User: A tryptophan on one of the target's helices stands out in this site, with three binder side chains gathered against it. What are the two proteins?

The target, a glutathione transferase from leotiomyceta, possibly a single domain: MGYFEQWASVEMANFDAVARPLQWEIIFKPITGESKNEELVHSLLATLAQKLDVYDRAILTKQKYMAGDTFTLVDIFYMPLMSYMFRMGFGHMITDRANVKAWWESVSSRDSWKRFGVGATV

The starting design, a 63-residue minibinder: MRELLESFGFKALRLEATAYALASGDFEGRNRRRAVRYFRRLAKRIARLAEEIEEVARRERRQ

A model of the two together, with the target as the first chain:
Amino acid sequence: MGYFEQWASVEMANFDAVARPLQWEIIFKPITGESKNEELVHSLLATLAQKLDVYDRAILTKQKYMAGDTFTLVDIFYMPLMSYMFRMGFGHMITDRANVKAWWESVSSRDSWKRFGVGATV
Amino acid sequence: MRELLESFGFKALRLEATAYALASGDFEGRNRRRAVRYFRRLAKRIARLAEEIEEVARRERRQ
Repeated sequence: MGYFEQWASVEMANFDAVARPLQWEIIFKPITGESKNEELVHSLLATLAQKLDVYDRAILTKQKYMAGDTFTLVDIFYMPLMSYMFRMGFGHMITDRANVKAWWESVSSRDSWKRFGVGATV
Repeated sequence: MRELLESFGFKALRLEATAYALASGDFEGRNRRRAVRYFRRLAKRIARLAEEIEEVARRERRQ
């Protein structure tokens, strides 16, 4: 079963190429006192929107979770950025996409995520 | 320094979320074994990143 792990690794890298600089611009720069790069943020959000469209239309229309019909570590991979989107004021990017919204409500309502305490402090 | 902190932050969040999911019994069978393996690999990568961050900080202090 090397195909699943290889496929997940490629998708993780592609997602992180958008997620990491976005987190830096919006979460980390305020801590360091730097101004965000508005052009870069706009570009990164546009790319993220394209990825969310693919998840919404091509993946989550066919299955409950990102890797199939069971909750897996692949779902956890995406959850920190999705949680941050609400804190950053971009929660509409999730809620405007019916299948992504349903997925987020499903995974974020799990006791394991709520006990983690992320939602309580945001 | 920026790239190191950027990478560390996401890995730490995913590590903690994975720990809670494992403790809560969210994974079964093959998925549980994969999650345990992922947790171990992630923890090792975080440890290496912490060492790199400390080294970069030492070099910046000397300059």

Model: That tryptophan is the target's W24, met by R2, L5 and E6 of the binder's first helix. The helix continues past the target's R20, P80 and F116. A loop then lies against the target's F71, and the second helix reaches its L73. Every structure and outcome here comes from prediction, with no measurement of binding behind it.

User: What do Y20W, A21N and A35V do together?

Model: Computed binding goes down, and the starting design stays the current lead. Binder Y20 originally rests on the target's S112, R115 and F116, while A21 grazes target I76 and S112, and A35 grazes target L73. All three side chains grow, so crowding is possible, but the variant has no reliable placement to show it.

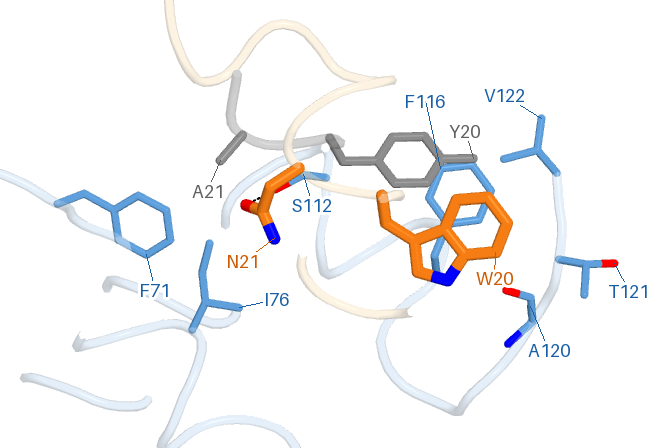
Y20W and A21N near target I76, S112 and F116, with old side chains gray, new ones orange and target residues blue. Each close-up shows one of several predicted models, with close polar atoms joined by dashes; the text follows the consensus of the predictions, so the two can differ.

User: How about Y20L, A23E and D26S?

Model: Computed binding goes up, making this the current lead. Binder L20 keeps the tyrosine's three partners with less bulk. Position 23, previously without a steady contact, now forms a salt bridge to target R115. Binder S26 stays against target F71 but gives up the aspartate's salt bridge to R110 and hydrogen bond to S112. Any of the three substitutions could account for the gain.

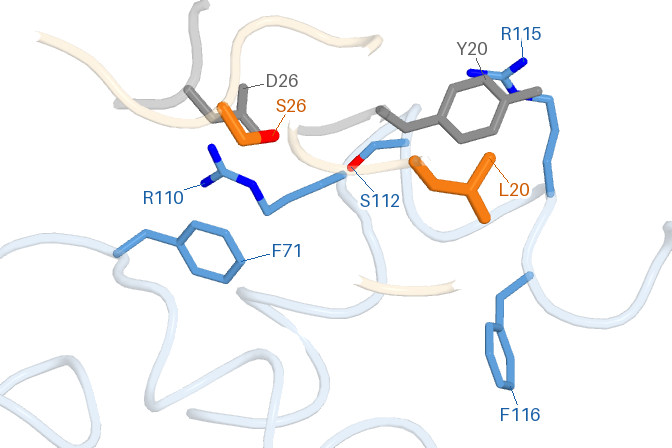
Y20L and D26S with target F71, R110, S112, R115 and F116.

User: What happens with E6W alone?

Model: It sends computed binding down sharply. Binder E6 lies against the target's R20 and W24, and with tryptophan there the complex cannot be placed with confidence. Although an indole ring can stack on either kind of residue, this spot may lack room for one.

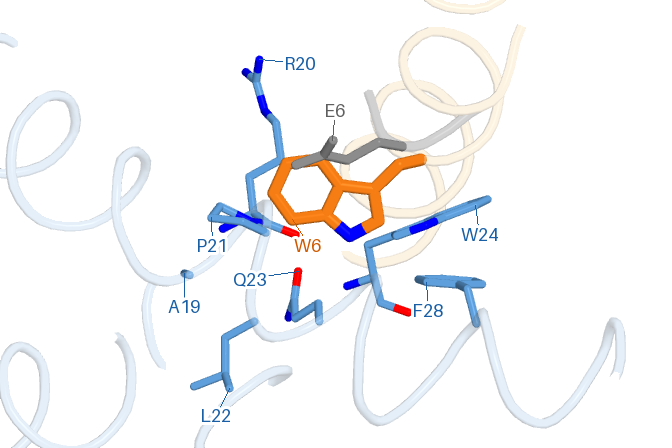
E6W, laid onto the earlier design's pose, near target R20, P21 and W24.

User: And A21M?

Model: Computed binding goes up, and the current lead now includes M21. The alanine touches only target I76, whereas methionine reaches the target's F71, I76, M79, R110 and W113. Its long, flexible, nonpolar side chain appears to fill a largely hydrophobic pocket that alanine leaves empty. Nearby, the backbone of binder L20 gains a hydrogen bond to target S112, as binder S24 loses one.

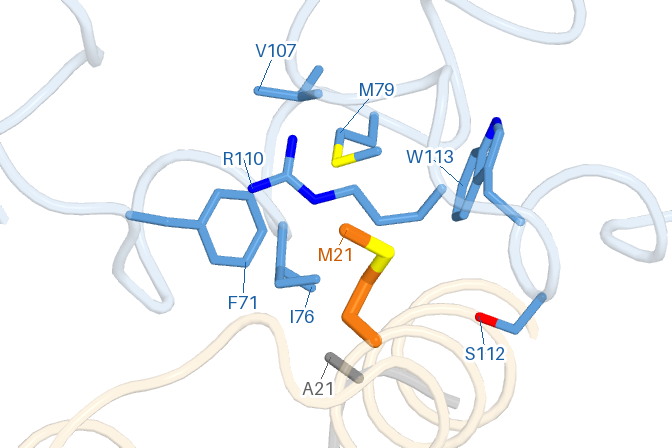
A21M among target F71, I76, M79, R110 and W113.

User: What about L13K, R14Y and E16P?

Model: Computed binding goes down steeply, with no dependable pose. In the current lead, L13 sits against the target's F28, P80 and F116, R14 pairs with target D16, and E16 hydrogen-bonds to the backbone of target G117. Putting a charge in a nonpolar patch, removing a salt bridge and placing proline in mid-helix could each do harm.

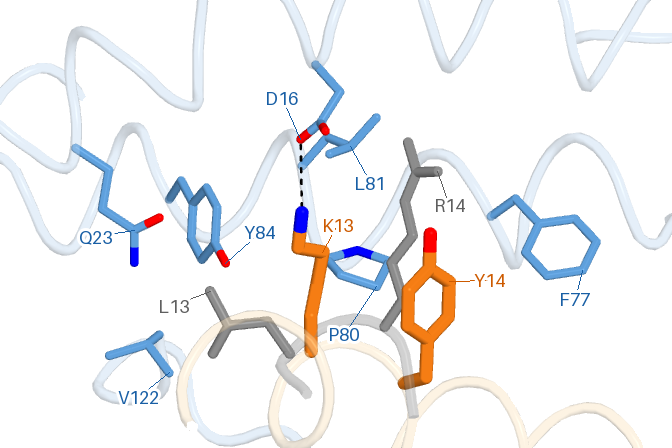
L13K and R14Y near target D16, F77, P80 and Y84.

User: Does T18V change anything?

Model: Computed binding stays about level, so the current lead keeps threonine. Valine swaps a hydroxyl for a methyl and turns a glancing touch on the target's L73 and I76 into firmer packing. Binder L13 meanwhile loses target P80, which may offset that.

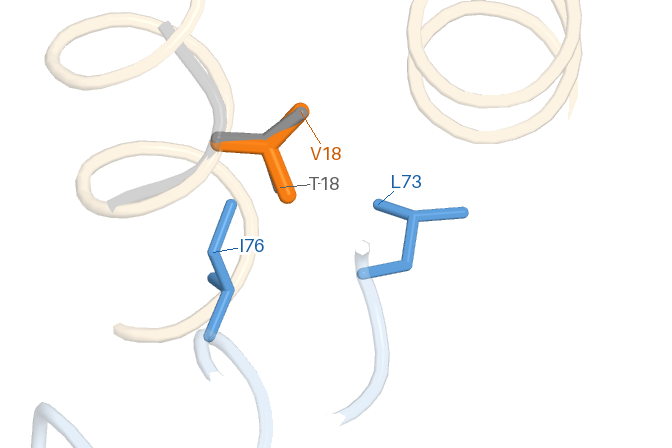
T18V beside target L73 and I76.

User: What does F27L do in the loop?

Model: Computed binding goes up, and this variant becomes the current lead. Phenylalanine lies against the target's F71, T72, L73 and I76, and leucine keeps all but L73. The smaller side chain may seat more comfortably, though the contacts alone don't explain the gain.

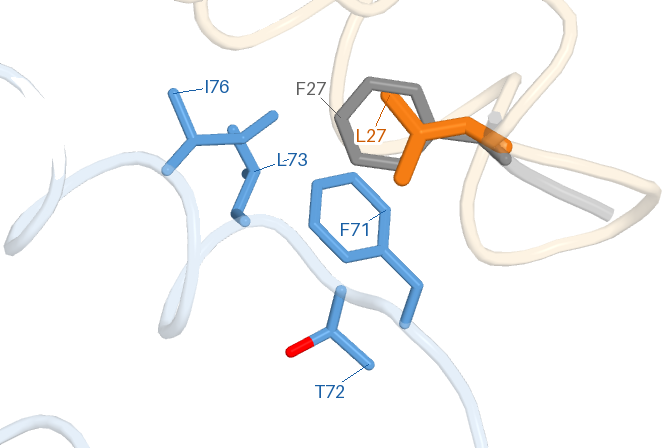
F27L against target F71, T72, L73 and I76.

User: How do L20Q, M21E and S24T fare?

Model: There is a large drop in computed binding, and the pose becomes uncertain. Binder L20 and M21 both meet target W113, with L20 also covering F116 and M21 occupying its pocket, while binder S24 rests on target R110. Burying an amide and a carboxylate among those aromatic rings is probably costly, although the threonine cannot be ruled out.

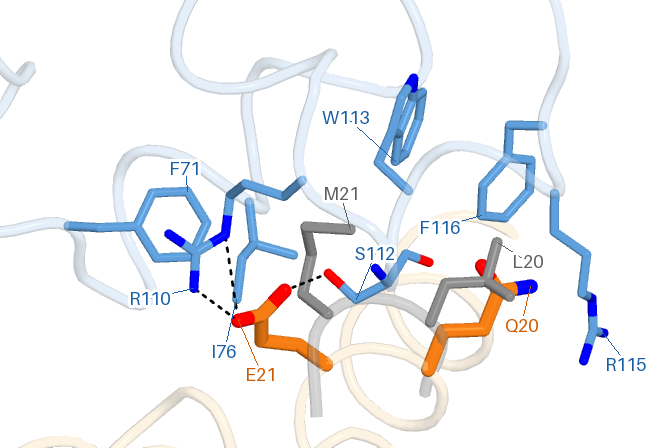
M21E and L20Q near target F71, I76, W113 and F116.

User: What about E16R, M21V and R30E?

Model: Computed binding goes down a long way. Binder V21 touches only target I76, losing methionine's other four partners. Binder R16 stays on target F116 and trades a hydrogen bond to the G117 backbone for bonds to the backbone of R115 and F116. Position 30 has no steady contact either way. The emptied pocket is the likeliest cause, though it is not isolated here.

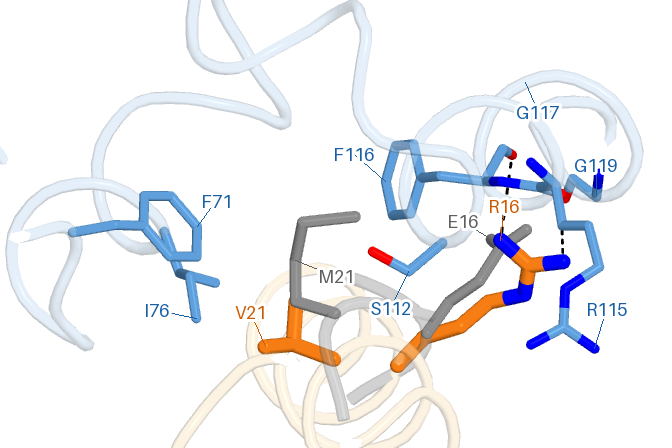
M21V and E16R near target I76, R115, F116 and G117.

User: And S7D, F10Y and E16Y?

Model: Together they take computed binding down. Binder D7 turns a faint touch on target R20 into a salt bridge, and Y10 adds a hydrogen bond to target D16 while keeping phenylalanine's packing. Binder Y16 stays on target F116 but loses the bond to the G117 backbone, and L13 slips off target P80. The new polar contacts may not repay those losses and the cost of shedding water.

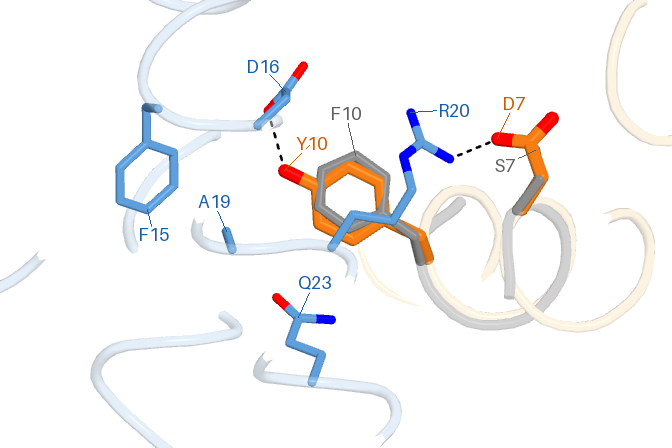
F10Y and S7D near target D16, A19, R20 and Q23.

User: What does a proline do in E6P?

Model: Computed binding is essentially unchanged, and the current lead stands. Binder P6 keeps target W24 but no longer touches R20, while binder R2 also leaves W24 and L13 gains target Y84. The glutamate seems dispensable, which fits the idea that tryptophan's trouble here is its size.

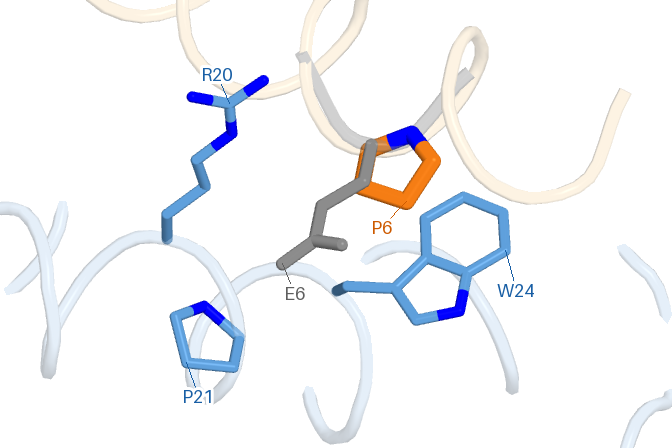
E6P beside target R20, P21 and W24.

User: What follows from E6D, G9V and Y38V?

Model: Computed binding goes down. Binder D6 forms a salt bridge with target R20 and stays on W24, V9 presses on target F28 where glycine barely reaches, and V38 keeps tyrosine's partners, target L73 and F77. However, binder L5 loses target W24, and F10 loses target A19 and Q23. The first helix may be shifting, but no single substitution can be blamed.

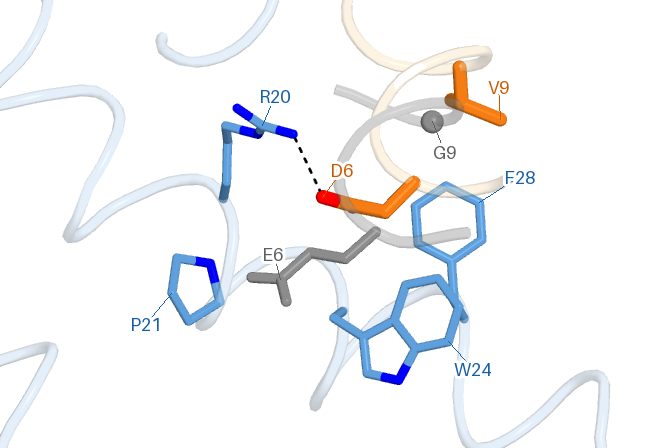
E6D and G9V with target R20, P21, W24 and F28.

User: How about L5E, E16D and A35S?

Model: Computed binding goes down heavily, and no trustworthy pose emerges. In the current lead, L5 and A35 make nonpolar contacts with the target's W24 and L73 respectively, and both become polar here. The shorter aspartate at binder position 16 might also fall short of the target's G117 backbone.

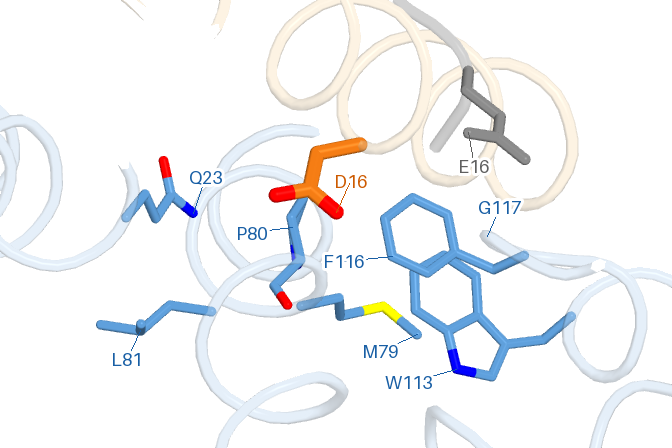
E16D, laid onto the earlier design's pose, near target W113, F116 and G117.

User: What does E23W do by itself?

Model: That one substitution drives computed binding far down. Glutamate lies on target S112 and forms a salt bridge with R115, whereas tryptophan only brushes R115. Binder L13 and A17 also lose target F116, and E16 loses its bond to target G117. Both the missing charge and the added bulk may matter, since the disturbance spreads along the helix.

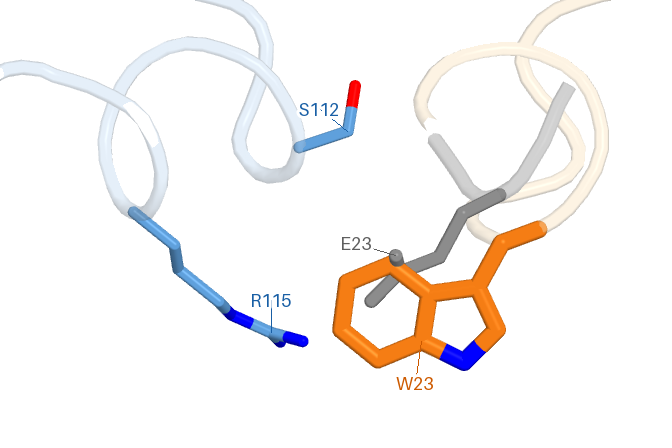
E23W beside target S112 and R115.

User: And A19G in the binder?

Model: Computed binding holds roughly steady, so the alanine stays. Neither residue has a lasting contact with the target. Glycine generally makes a helix less stable, and binder L20 does lose target W113, but without an evident cost.

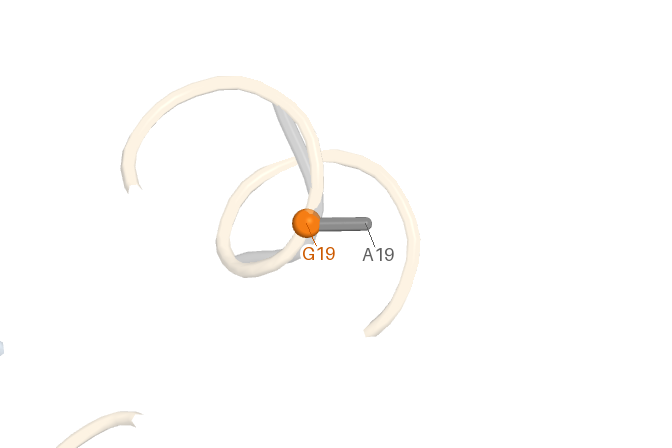
A19G, with no target residue close enough to be drawn.

User: What about E6W, T18V and L27V together?

Model: Computed binding goes down sharply, leaving the pose unresolved. The substitutions affect the binder's contacts with target R20 and W24, its light touch on L73 and I76, and the loop's seat on F71, T72 and I76. E6W alone gives a large drop in an earlier design and T18V alone is neutral, so tryptophan is the main suspect. That leaves the effect of L27V unknown.

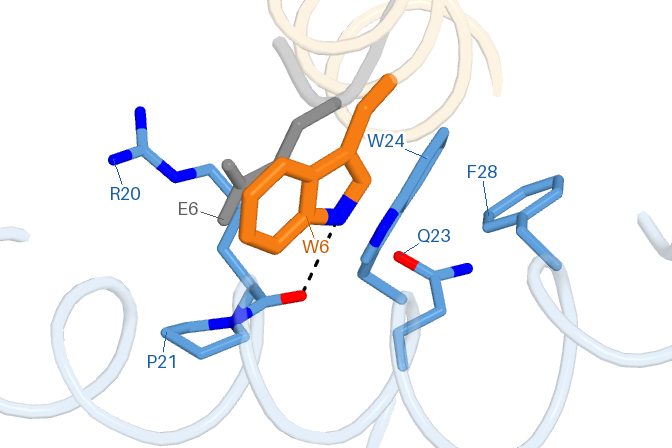
E6W near target R20, P21, Q23, W24 and F28.

User: How does G9N fare?

Model: There is little movement in computed binding, and the current lead is unchanged. Asparagine settles against target F28, which glycine only grazes. Binder F10, L13 and R14 gain target L81, Y84 and M12 respectively, while L5, E6 and F10 lose target W24, R20 and A19. This end of the helix seems able to exchange contacts at little cost.

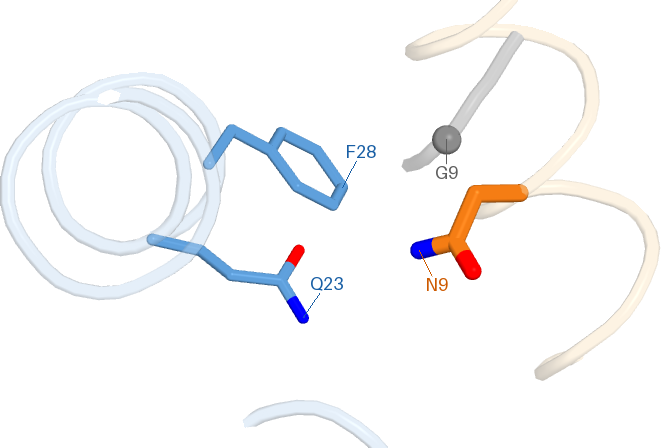
G9N beside target Q23 and F28.

User: What about F10Y, A12M and R14K?

Model: Computed binding goes down by a wide margin. Binder Y10 again adds a hydrogen bond to target D16, K14 keeps arginine's salt bridge to D16 and packing on F77, and position 12 has no steady contact before or after. On the second helix, N31 loses its hydrogen bond to target T70 and A35 loses target L73. The local contacts don't account for so large a drop.

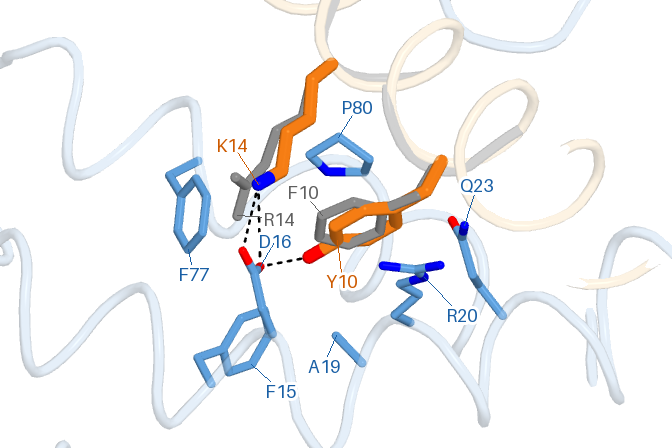
F10Y and R14K near target D16, R20, Q23 and F77.

User: And S7A?

Model: Computed binding remains about the same, so serine stays. Both side chains just skim target R20. Binder K11 is no longer close to that like-charged arginine, but this brings no clear benefit.

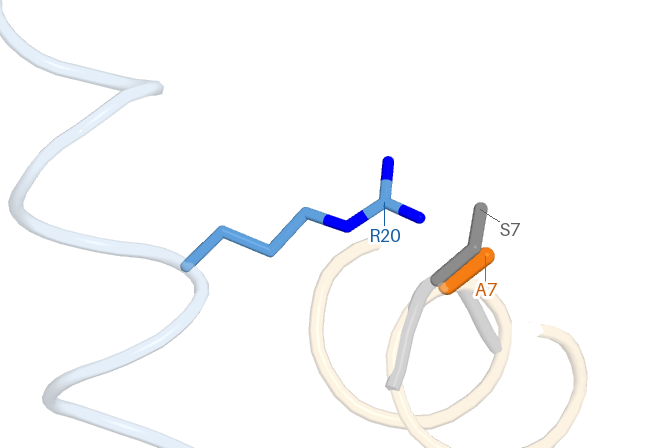
S7A beside target R20.

User: Which design comes out best overall?

Model: It is the current lead, carrying Y20L, A21M, A23E, D26S and F27L. Its computed binding is far above that of the start, and its interface is predicted with confidence.

Its sequence is: MRELLESFGFKALRLEATALMLESGSLEGRNRRRAVRYFRRLAKRIARLAEEIEEVARRERRQ

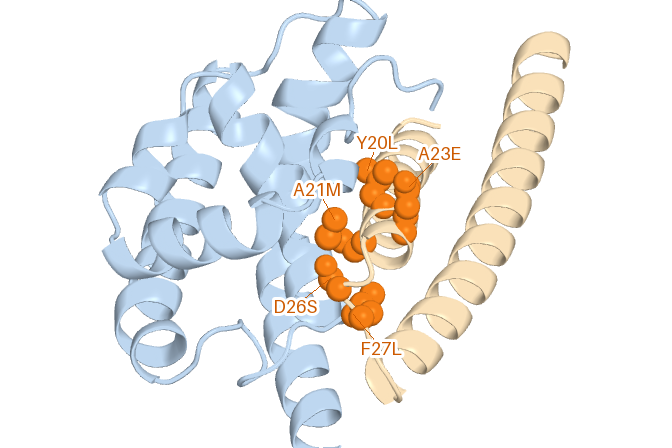
The final complex, with the target pale blue, the binder pale orange and side chains that differ from the start as orange spheres.

User: So what does this target want from a binder?

Model: The predictions favor a long, flexible, nonpolar side chain at binder position 21, with methionine filling the pocket formed by the target's F71, I76, M79, R110 and W113. They also favor glutamate at 23, paired with target R115, and leucine over phenylalanine at 27, against target F71, T72 and I76. Single substitutions support each of these choices. Leucine at 20, covering target W113 and F116, and serine at 26 belong to the best design too, but their separate contributions are unknown.

The evidence elsewhere comes from combined substitutions and is less certain. It favors keeping binder F10 and L13 for packing, R14 for its salt bridge to target D16, and E16 for its hydrogen bond to the target's G117 backbone. Binder positions 7, 9, 18 and 19 tolerate the modest changes tried, and position 6 accepts proline.

The clearest thing to avoid is tryptophan at binder position 6 or 23. Polar or charged replacements at 5, 13, 20 and 21, valine at 21 and tyrosine at 10 appear only in variants with lower computed binding, though always alongside other changes. An extra salt bridge or hydrogen bond is no guarantee of a gain, and the predictions most clearly favor nonpolar side chains sized to the space around the target's F71 and I76.